# A minibinder for restriction endonuclease subunit S

A tryptophan in a loop near the target's N terminus marks one end of this binding site. From there, a largely hydrophobic helical surface, bordered by charged side chains, runs to the leucine that ends the chain. The target is restriction endonuclease subunit S from the Terrabacteria group, possibly a single domain of it.

Target sequence: MNGIERCIDDEIPFEIPDSWCWTRIGTIFTLQAGKNISAAEIEETFQSDLYPCYGGNGIRGFVNRANRIGDYPIIGRQGALCGNINRATGEFYATEHAVCVETFCNIDVTWACFFLEALNLNQYATATAQPGLAVANINTVLIPVPPSAEQKRIKNKIEVLLPVIKIL

The starting design is a 77-residue minibinder with two helices: NNEERKEALAIIKKLLKEEIEEADELLEKMEEARKSGGKGNEKELKKAEQEYSEKLSELIILIMVIFKKIKKKLKKR

Modelled complex:
Amino acid sequence: MNGIERCIDDEIPFEIPDSWCWTRIGTIFTLQAGKNISAAEIEETFQSDLYPCYGGNGIRGFVNRANRIGDYPIIGRQGALCGNINRATGEFYATEHAVCVETFCNIDVTWACFFLEALNLNQYATATAQPGLAVANINTVLIPVPPSAEQKRIKNKIEVLLPVIKIL
Amino acid sequence: NNEERKEALAIIKKLLKEEIEEADELLEKMEEARKSGGKGNEKELKKAEQEYSEKLSELIILIMVIFKKIKKKLKKR
Repeated sequence: MNGIERCIDDEIPFEIPDSWCWTRIGTIFTLQAGKNISAAEIEETFQSDLYPCYGGNGIRGFVNRANRIGDYPIIGRQGALCGNINRATGEFYATEHAVCVETFCNIDVTWACFFLEALNLNQYATATAQPGLAVANINTVLIPVPPSAEQKRIKNKIEVLLPVIKIL
Repeated sequence: NNEERKEALAIIKKLLKEEIEEADELLEKMEEARKSGGKGNEKELKKAEQEYSEKLSELIILIMVIFKKIKKKLKKR
């Protein structure tokens, strides 16, 4: 069958339980890049009246205003390390190279960070002279979404192993 | 040091072994439900199949994330 029968079933990597669902990232997350800010406004060192400024790979410095508040996975969208995942909590500033991931539907933020990192999102980057990771391409990526209780179980098992893995 | 690394590897292996053993137990439960057959067992078979499918899918995700973390750690070296 052709055309209209090209649904997500043809894209599914493996079978999942009835309690899980395959969905596209853009369906269960809202991905929003931040706003440009002048390098002159970015201080290198932390000061108590400044906010962390997230760029293409984590904190780039500190600025005198925030444009986000909450707890978000952050996808770096540009450069050699595009697709990296960091986490921003509290008040912060996201630049145009930092994509904030808003989680809905009882999705655990820690689980989302672990899972998004494991997806290797850089595989969806453009293969040009300036590698970039378009939000539109990320939005189409299929992921298996477990119920909240299973997300928590998986998260807890990963968290037990994180300090052990760091010793390696 | 190498002694700490050996101990860390043993801890990881033990936790993964425990996860695999749980999946094996659920597989055996599912196979026993299939052998029992009959009308009264249909709900129990579906439940056993669901439990195994859930555990296997959880294990796949767990392994995927753990391997990514390990690869990232080893790449820094």

Every structure and binding effect here comes from computation, with nothing measured. Each round makes a pair of mutations in the best design so far and is compared with that design.

## The C-terminal helix and N-terminal loop of the target

Round 1 combines p.Glu19Arg and p.Leu62Phe. Both original residues lie against target Lys157, Glu19 from the binder's first helix and Leu62 from its second, and Glu19 also forms a salt bridge with it. The variant is predicted to bind far more weakly and is dropped. It has no reliable pose from which to read contacts, but replacing an acid with a base beside a lysine plausibly turns attraction into repulsion.

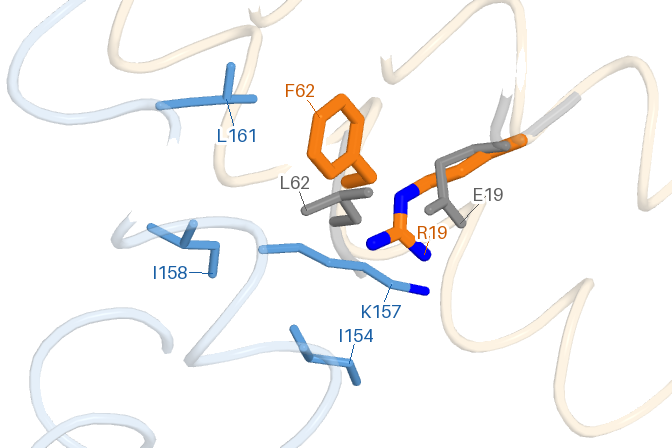
The p.Leu62Phe and p.Glu19Arg variant is laid onto the earlier design's pose near target Lys157, Ile158 and Leu161, with old side chains gray, new ones orange and target residues blue. Only one of the repeated predictions is pictured each time, with dashes for its possible hydrogen bonds; the text follows the consensus of the predictions, so the two can differ.

In round 2, p.Ser57Val replaces a serine resting on target Pro17 and Trp20, and p.Lys73Glu a lysine beside target Lys166 and Leu168. Predicted binding is much weaker. Val57 adds target Phe14 and Ile16, while Glu73 trades target Leu168 for Ile165, and binder Arg5 also loses Leu168. An acid may sit poorly near the target's terminal carboxylate, though the valine could contribute too.

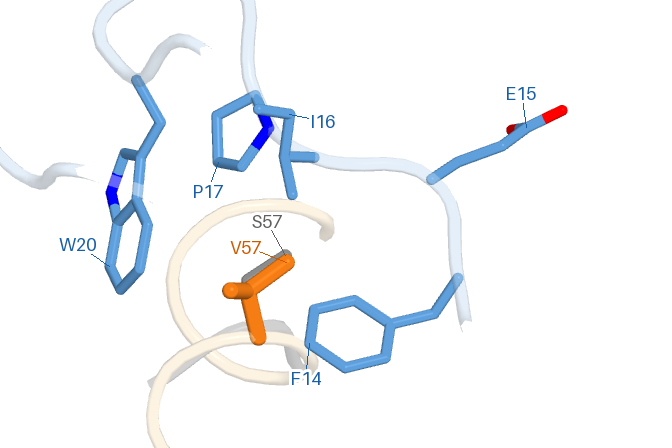
The p.Ser57Val site is shown with target Phe14, Ile16, Pro17 and Trp20.

Round 3 tests p.Gln50Asn and p.Lys69Asn. Binder Gln50 only grazes target Ser19, whereas Lys69 lies across target Phe114, Leu162 and Ile165 and forms a salt bridge with Glu117. This pair is also predicted to bind far more weakly. Asn50 brushes target Asp18, and Asn69 retains only target Leu162 and Ile165. Lysine probably suits this spot because its long stem covers hydrophobic surface while its charged tip reaches an acid.

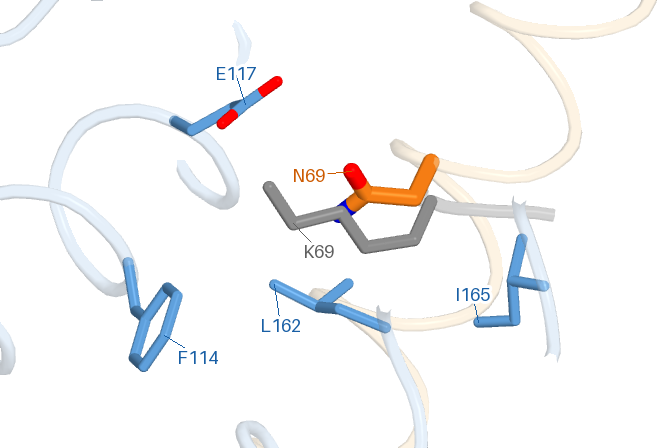
Target Phe114, Glu117, Leu162 and Ile165 surround p.Lys69Asn.

## Along the binder's second helix

Round 4 brings p.Glu54Ile and p.Lys73Gln. Binder Glu54 touches target Pro17 and hydrogen-bonds to Ser19, but sits close to the like charge of Glu150; binder Lys73 meets target Lys166 and Leu168. The design is predicted to bind more tightly and becomes the best design so far, with both mutations carried forward. Ile54 gives up the hydrogen bond but stays on target Pro17 without the repulsion. Gln73 keeps the lysine's partners, adds target Ile165 and hydrogen-bonds to the backbone of Lys166. Either change could explain the gain.

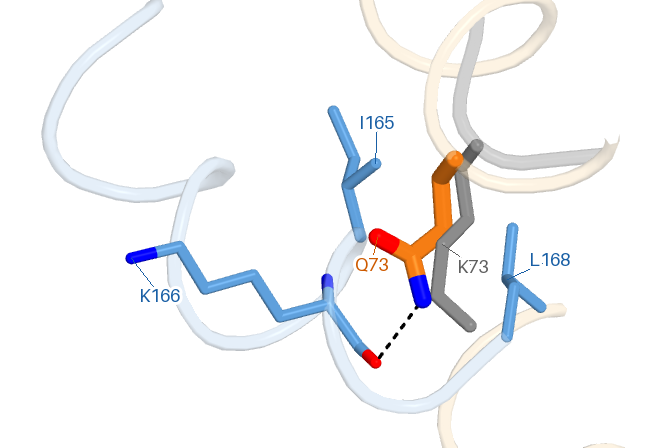
The p.Lys73Gln mutation appears beside target Ile165, Lys166 and Leu168.

Round 5 pairs p.Gln50His, at a residue now without a lasting target contact, with p.Met64Val, at a methionine lying on target Phe115 and Ala118. The prediction is for weaker binding. His50 skims target residues 17 to 19, Val64 only just reaches target Ala118, and binder Ile61 loses target Phe115 as well. A short, branched side chain seems unable to cover the surface that methionine reaches.

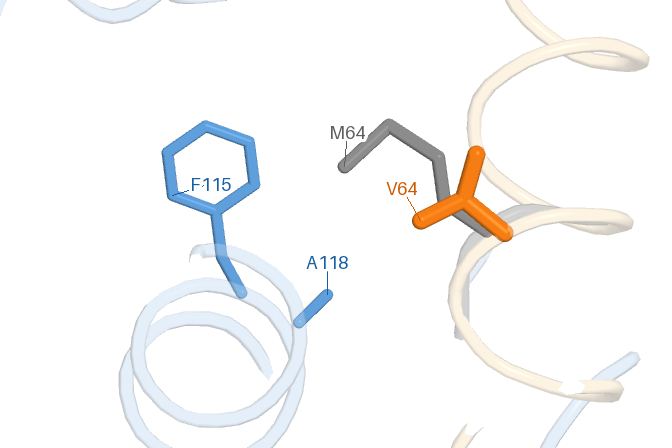
Target Phe115 and Ala118 are drawn with p.Met64Val.

In round 6, p.Ser53Trp replaces a serine in glancing contact with target Ile16 and Pro17, and p.Gln73Val removes the glutamine that meets target Ile165, Lys166 and Leu168. The variant is predicted to bind more weakly. Trp53 settles on target Pro17, but Val73 holds only target Ile165. Losing the glutamine's reach and backbone hydrogen bond may outweigh anything the tryptophan offers.

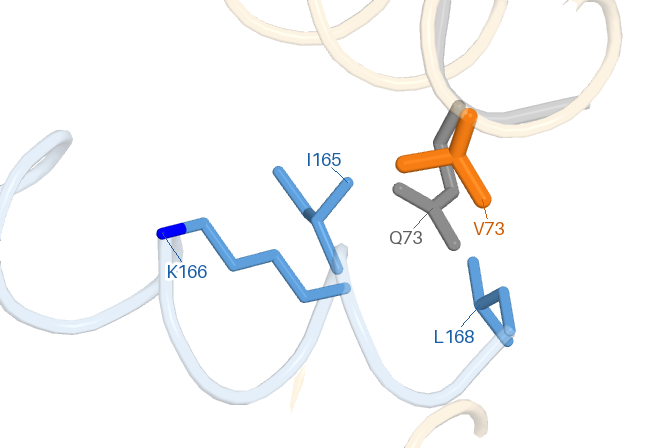
The p.Gln73Val site faces target Ile165, Lys166 and Leu168.

## The binder's tail and the middle of the interface

Round 7 makes p.Glu58Gln and p.Arg77Asn. Binder Glu58 touches target Ile154 and Glu150, a like charge, and forms a salt bridge with Arg153. Arg77, in the binder's tail, rests on target Leu168 and hydrogen-bonds to the backbone of Ile167 and Leu168. Predicted binding is about the same, and neither mutation is kept. Gln58 lies against target Trp20 and Ile154, and Asn77 still bonds to the target's Leu168 backbone. Neutralizing position 58 removes an attraction and a repulsion together, which may roughly cancel.

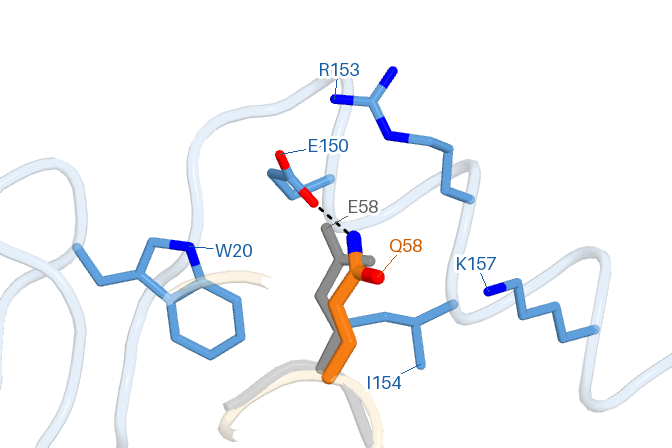
Target Trp20, Glu150, Arg153 and Ile154 frame p.Glu58Gln.

Round 8 applies p.Ile66Trp, where the isoleucine sits on target Leu161, and p.Arg77Met, where the arginine holds the backbone at the target's end. Much weaker binding is predicted. Trp66 still meets target Leu161, but binder Leu15 loses that residue and binder Ile70 loses target Leu168, while Met77 makes no hydrogen bond. The large ring may crowd its neighbours off the target, and the tail's lost polar contacts could add to the cost.

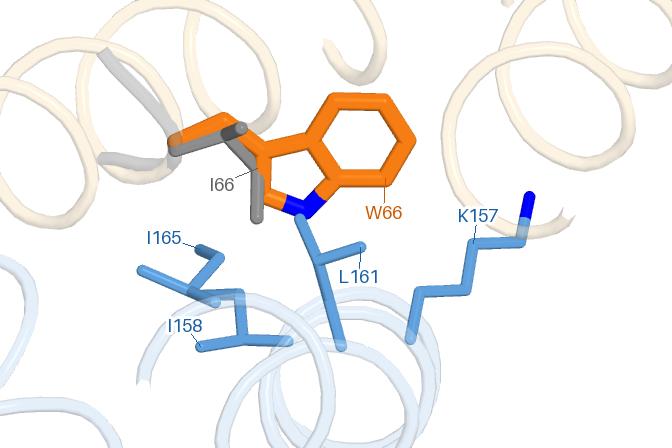
The p.Ile66Trp mutation is shown near target Lys157, Ile158, Leu161 and Ile165.

Round 9 repeats p.Arg77Asn at that backbone-binding arginine, now with p.Lys68Arg. Binder Lys68 contacts target Glu117 and Ala118 and hydrogen-bonds to Asn120. The design is predicted to bind about as tightly as the best design so far, which stays in place. Arg68 preserves those contacts and adds a hydrogen bond to the target's Glu117 backbone, and Asn77 behaves as before. Either long, basic side chain appears to suit this polar edge.

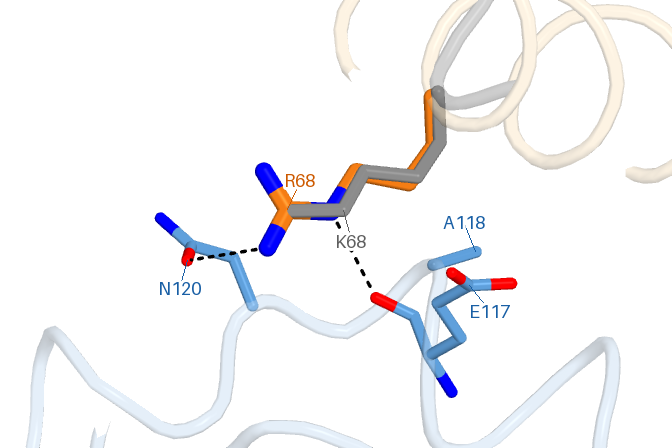
Target Glu117, Ala118 and Asn120 lie beside p.Lys68Arg.

## Around the target's aromatic cluster

Round 10 introduces p.Leu15Tyr and p.Ile61Gln. Binder Leu15 touches target Leu161, and binder Ile61 sits among target Trp20, Phe115 and Ile154. This variant is predicted to bind more tightly, so both mutations join the best design so far. Tyr15 spreads over target Lys157, Val160 and Leu161 and hydrogen-bonds to the Lys157 backbone. Gln61 keeps the isoleucine's partners while hydrogen-bonding to target Trp111 and the backbone of Pro144. Both appear to satisfy polar groups without sacrificing packing, though their shares of the gain are unknown.

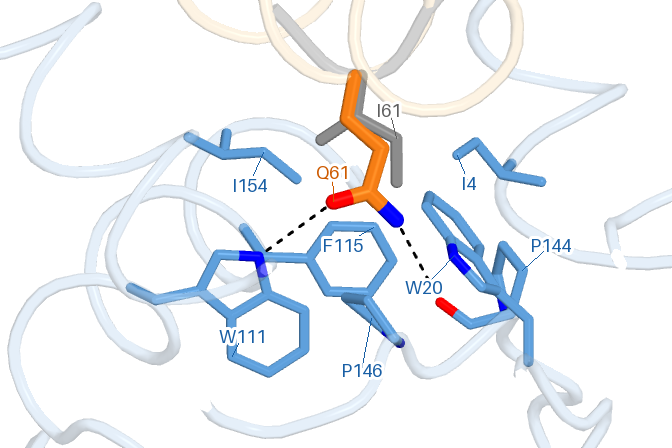
The p.Ile61Gln site is drawn with target Trp20, Trp111, Phe115, Pro144 and Ile154.

Round 11 combines p.Ser57Val and p.Leu62Phe, each seen earlier with a different partner. Binder Ser57 rests on target Pro17 and Trp20, and Leu62 on target Lys157 and Ile158. Together they are predicted to weaken binding. Val57 touches the same residues as the serine, and Phe62 adds target Leu161, so the contacts do not explain the decline.

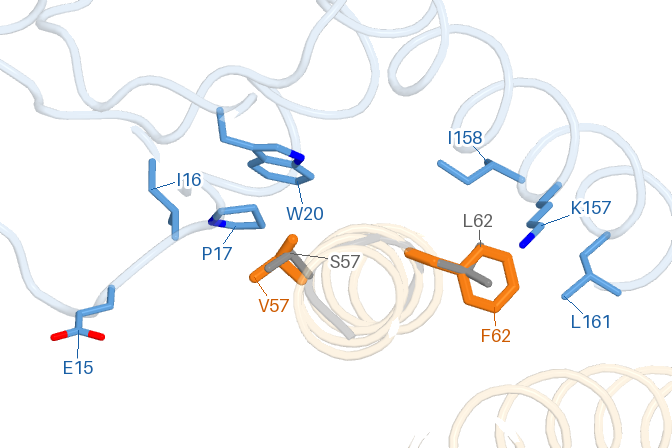
The mutations p.Ser57Val and p.Leu62Phe appear with target Pro17, Trp20, Lys157, Ile158 and Leu161.

In round 12, p.Met64Ala shortens the residue covering target Phe115 and Ala118, while p.Val65Ile enlarges the one on target Phe114 and Ile158. The result is far weaker predicted binding. Ala64 hardly reaches target Ala118, although Ile65 now touches it alongside the valine's partners. As in round 5, a shorter residue 64 leaves target Phe115, a likely cost, though crowding at binder position 65 is also possible.

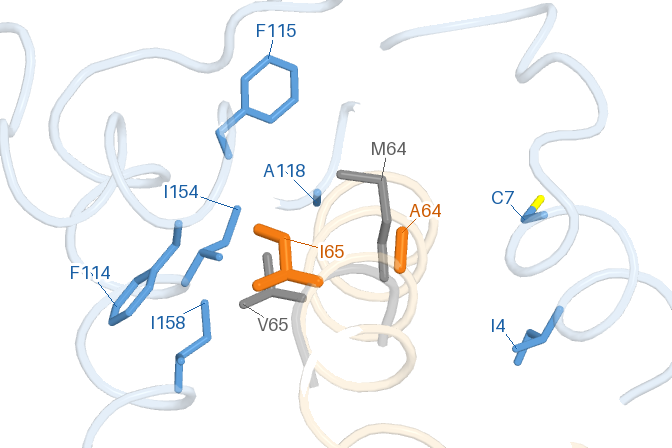
Target Phe114, Phe115, Ala118 and Ile158 border p.Val65Ile and p.Met64Ala.

## The binder's first helix and neighbouring positions

Round 13 tries p.Ala8Tyr and p.Leu74Tyr. Binder Ala8 sits against target Ile167, and Leu74 brushes target Leu168. The variant is predicted to bind much more weakly. Tyr74 reaches target Ile167, but Tyr8 finds no stable partner. Binder Ile11 and Ile12 lose target Val164, which binder Tyr15 now meets, suggesting that added bulk shifts the first helix.

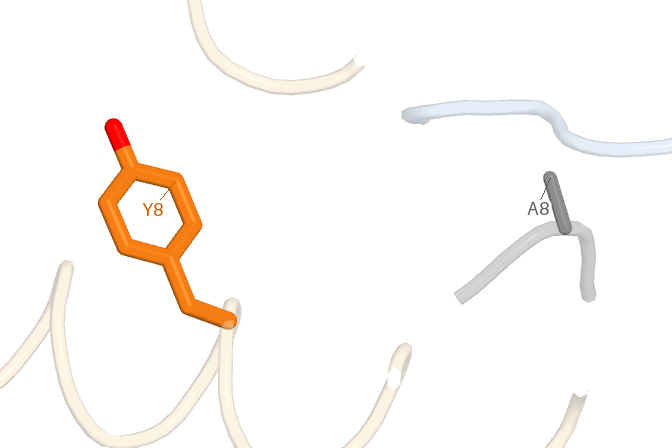
The p.Ala8Tyr site is shown with the old binder laid onto the new pose and no target residue close enough to draw.

Round 14 makes p.Arg5Gln, at an arginine touching target Leu168, and p.Glu19Asp, at the glutamate paired with target Lys157. Here too, predicted binding falls sharply. Gln5 has no persistent contact, and Asp19 keeps the salt bridge but no longer lies along the lysine. Binder positions 8, 11 and 12 lose contacts with target Ile167 or Val164, so the longer originals may help hold this helix in place.

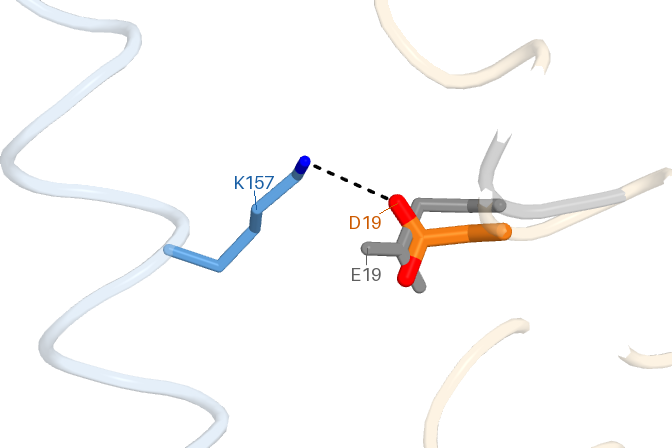
Target Lys157 is drawn next to p.Glu19Asp.

In round 15, p.Arg5Met replaces the same arginine on target Leu168, and p.Gln73Trp the glutamine spanning target Ile165, Lys166 and Leu168. The pair is predicted to bind more weakly. Met5 stays on target Leu168, and Trp73 touches that residue and hydrogen-bonds to its backbone, but leaves Ile165 and Lys166. Of the residues tried at position 73, only glutamine meets that whole patch, which may be its advantage.

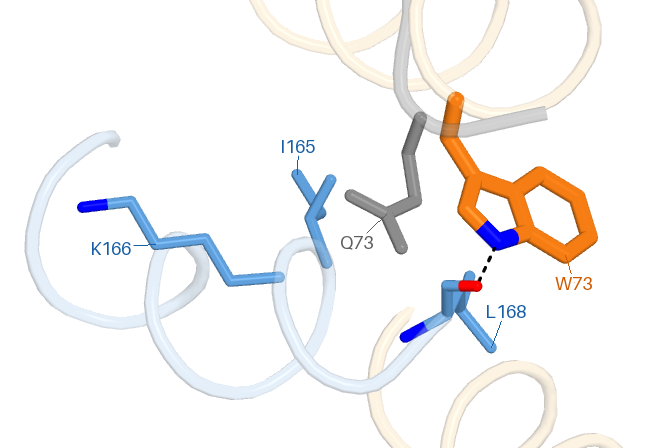
The p.Gln73Trp mutation is shown with target Ile165, Lys166 and Leu168.

Round 16 joins p.Leu62Val, at the leucine on target Lys157 and Ile158, with p.Val65Trp, at the valine on target Phe114 and Ile158. Binding is predicted to be weaker. Val62 keeps the leucine's partners, while Trp65 adds target Leu162 and Ile165 and a hydrogen bond to Glu117. However, binder Arg5, Ile12 and Tyr15 each lose contact with part of the target, so extra bulk may come at the first helix's expense.

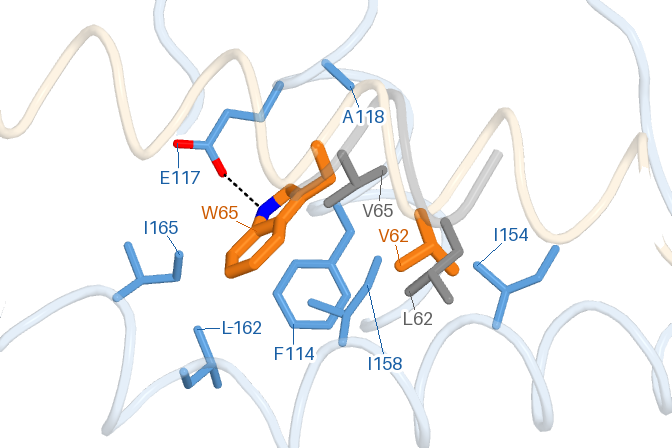
Target Phe114, Glu117, Ile158, Leu162 and Ile165 surround p.Val65Trp and p.Leu62Val.

Round 17 tests p.Ala8Leu and p.Gln61Ile. Binder Ala8 touches target Ile167, while Gln61 nestles against target Trp20, Phe115 and Ile154 and bonds to Trp111 and the Pro144 backbone. This design is predicted to bind far more weakly. Ile61 gains target Phe14 but cannot make those hydrogen bonds. Leu8 holds no steady contact, and binder Ile11 and Ile12 leave target Val164, just as with Tyr8. Both mutations plausibly contribute.

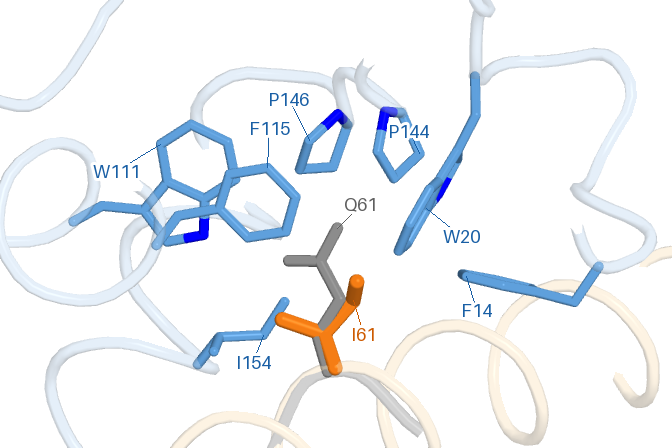
The p.Gln61Ile site appears among target Phe14, Trp20, Trp111, Phe115, Pro144 and Ile154.

## The whole complex

The overall best is the round 10 design, carrying p.Leu15Tyr, p.Glu54Ile, p.Ile61Gln and p.Lys73Gln. It has a confidently modelled interface and is predicted to bind far more tightly than the starting design.

Final sequence: NNEERKEALAIIKKYLKEEIEEADELLEKMEEARKSGGKGNEKELKKAEQEYSIKLSELIQLIMVIFKKIKKQLKKR

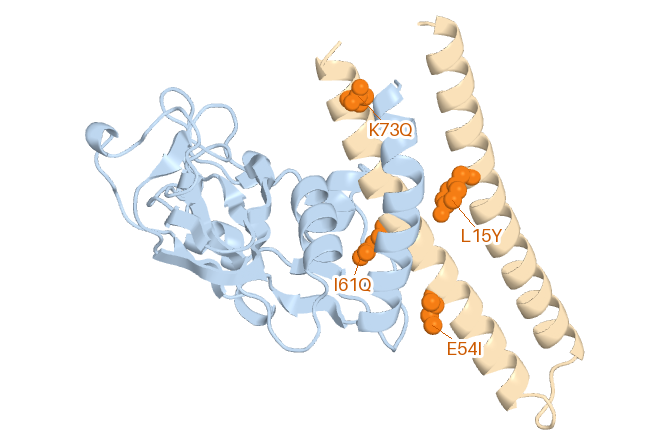
The final complex shows the target in pale blue, the binder in pale orange and the side chains that differ from the start as orange spheres.

## What this target wants

The predictions favor a closely fitted hydrophobic face with a few well-placed polar groups, although paired mutations leave each position's role an inference. In the binder's second helix, Leu62, Val65, Ile66 and Ile70 cover the target from Phe114 and Ile158 to Leu168, and Met64 supplies the reach to target Phe115. In the first helix, a small residue at position 8 appears to let Ile11 and Ile12 rest on target Val164.

The favored polar residues both pack and bond: binder Gln61 at target Trp111 and Pro144, Tyr15 and Glu19 at target Lys157, Lys69 at target Phe114 and Glu117, and Gln73 at the target's Lys166 backbone. Position 54 seems to suit an uncharged side chain on target Pro17. There is some latitude for glutamine at binder position 58, arginine at 68 and asparagine at 77.

The predictions argue against added bulk at binder positions 8, 62, 65 and 66, shorter side chains at 19, 64 and 69, and like charges facing each other. They favor new contacts that leave the rest of both helices seated on the target.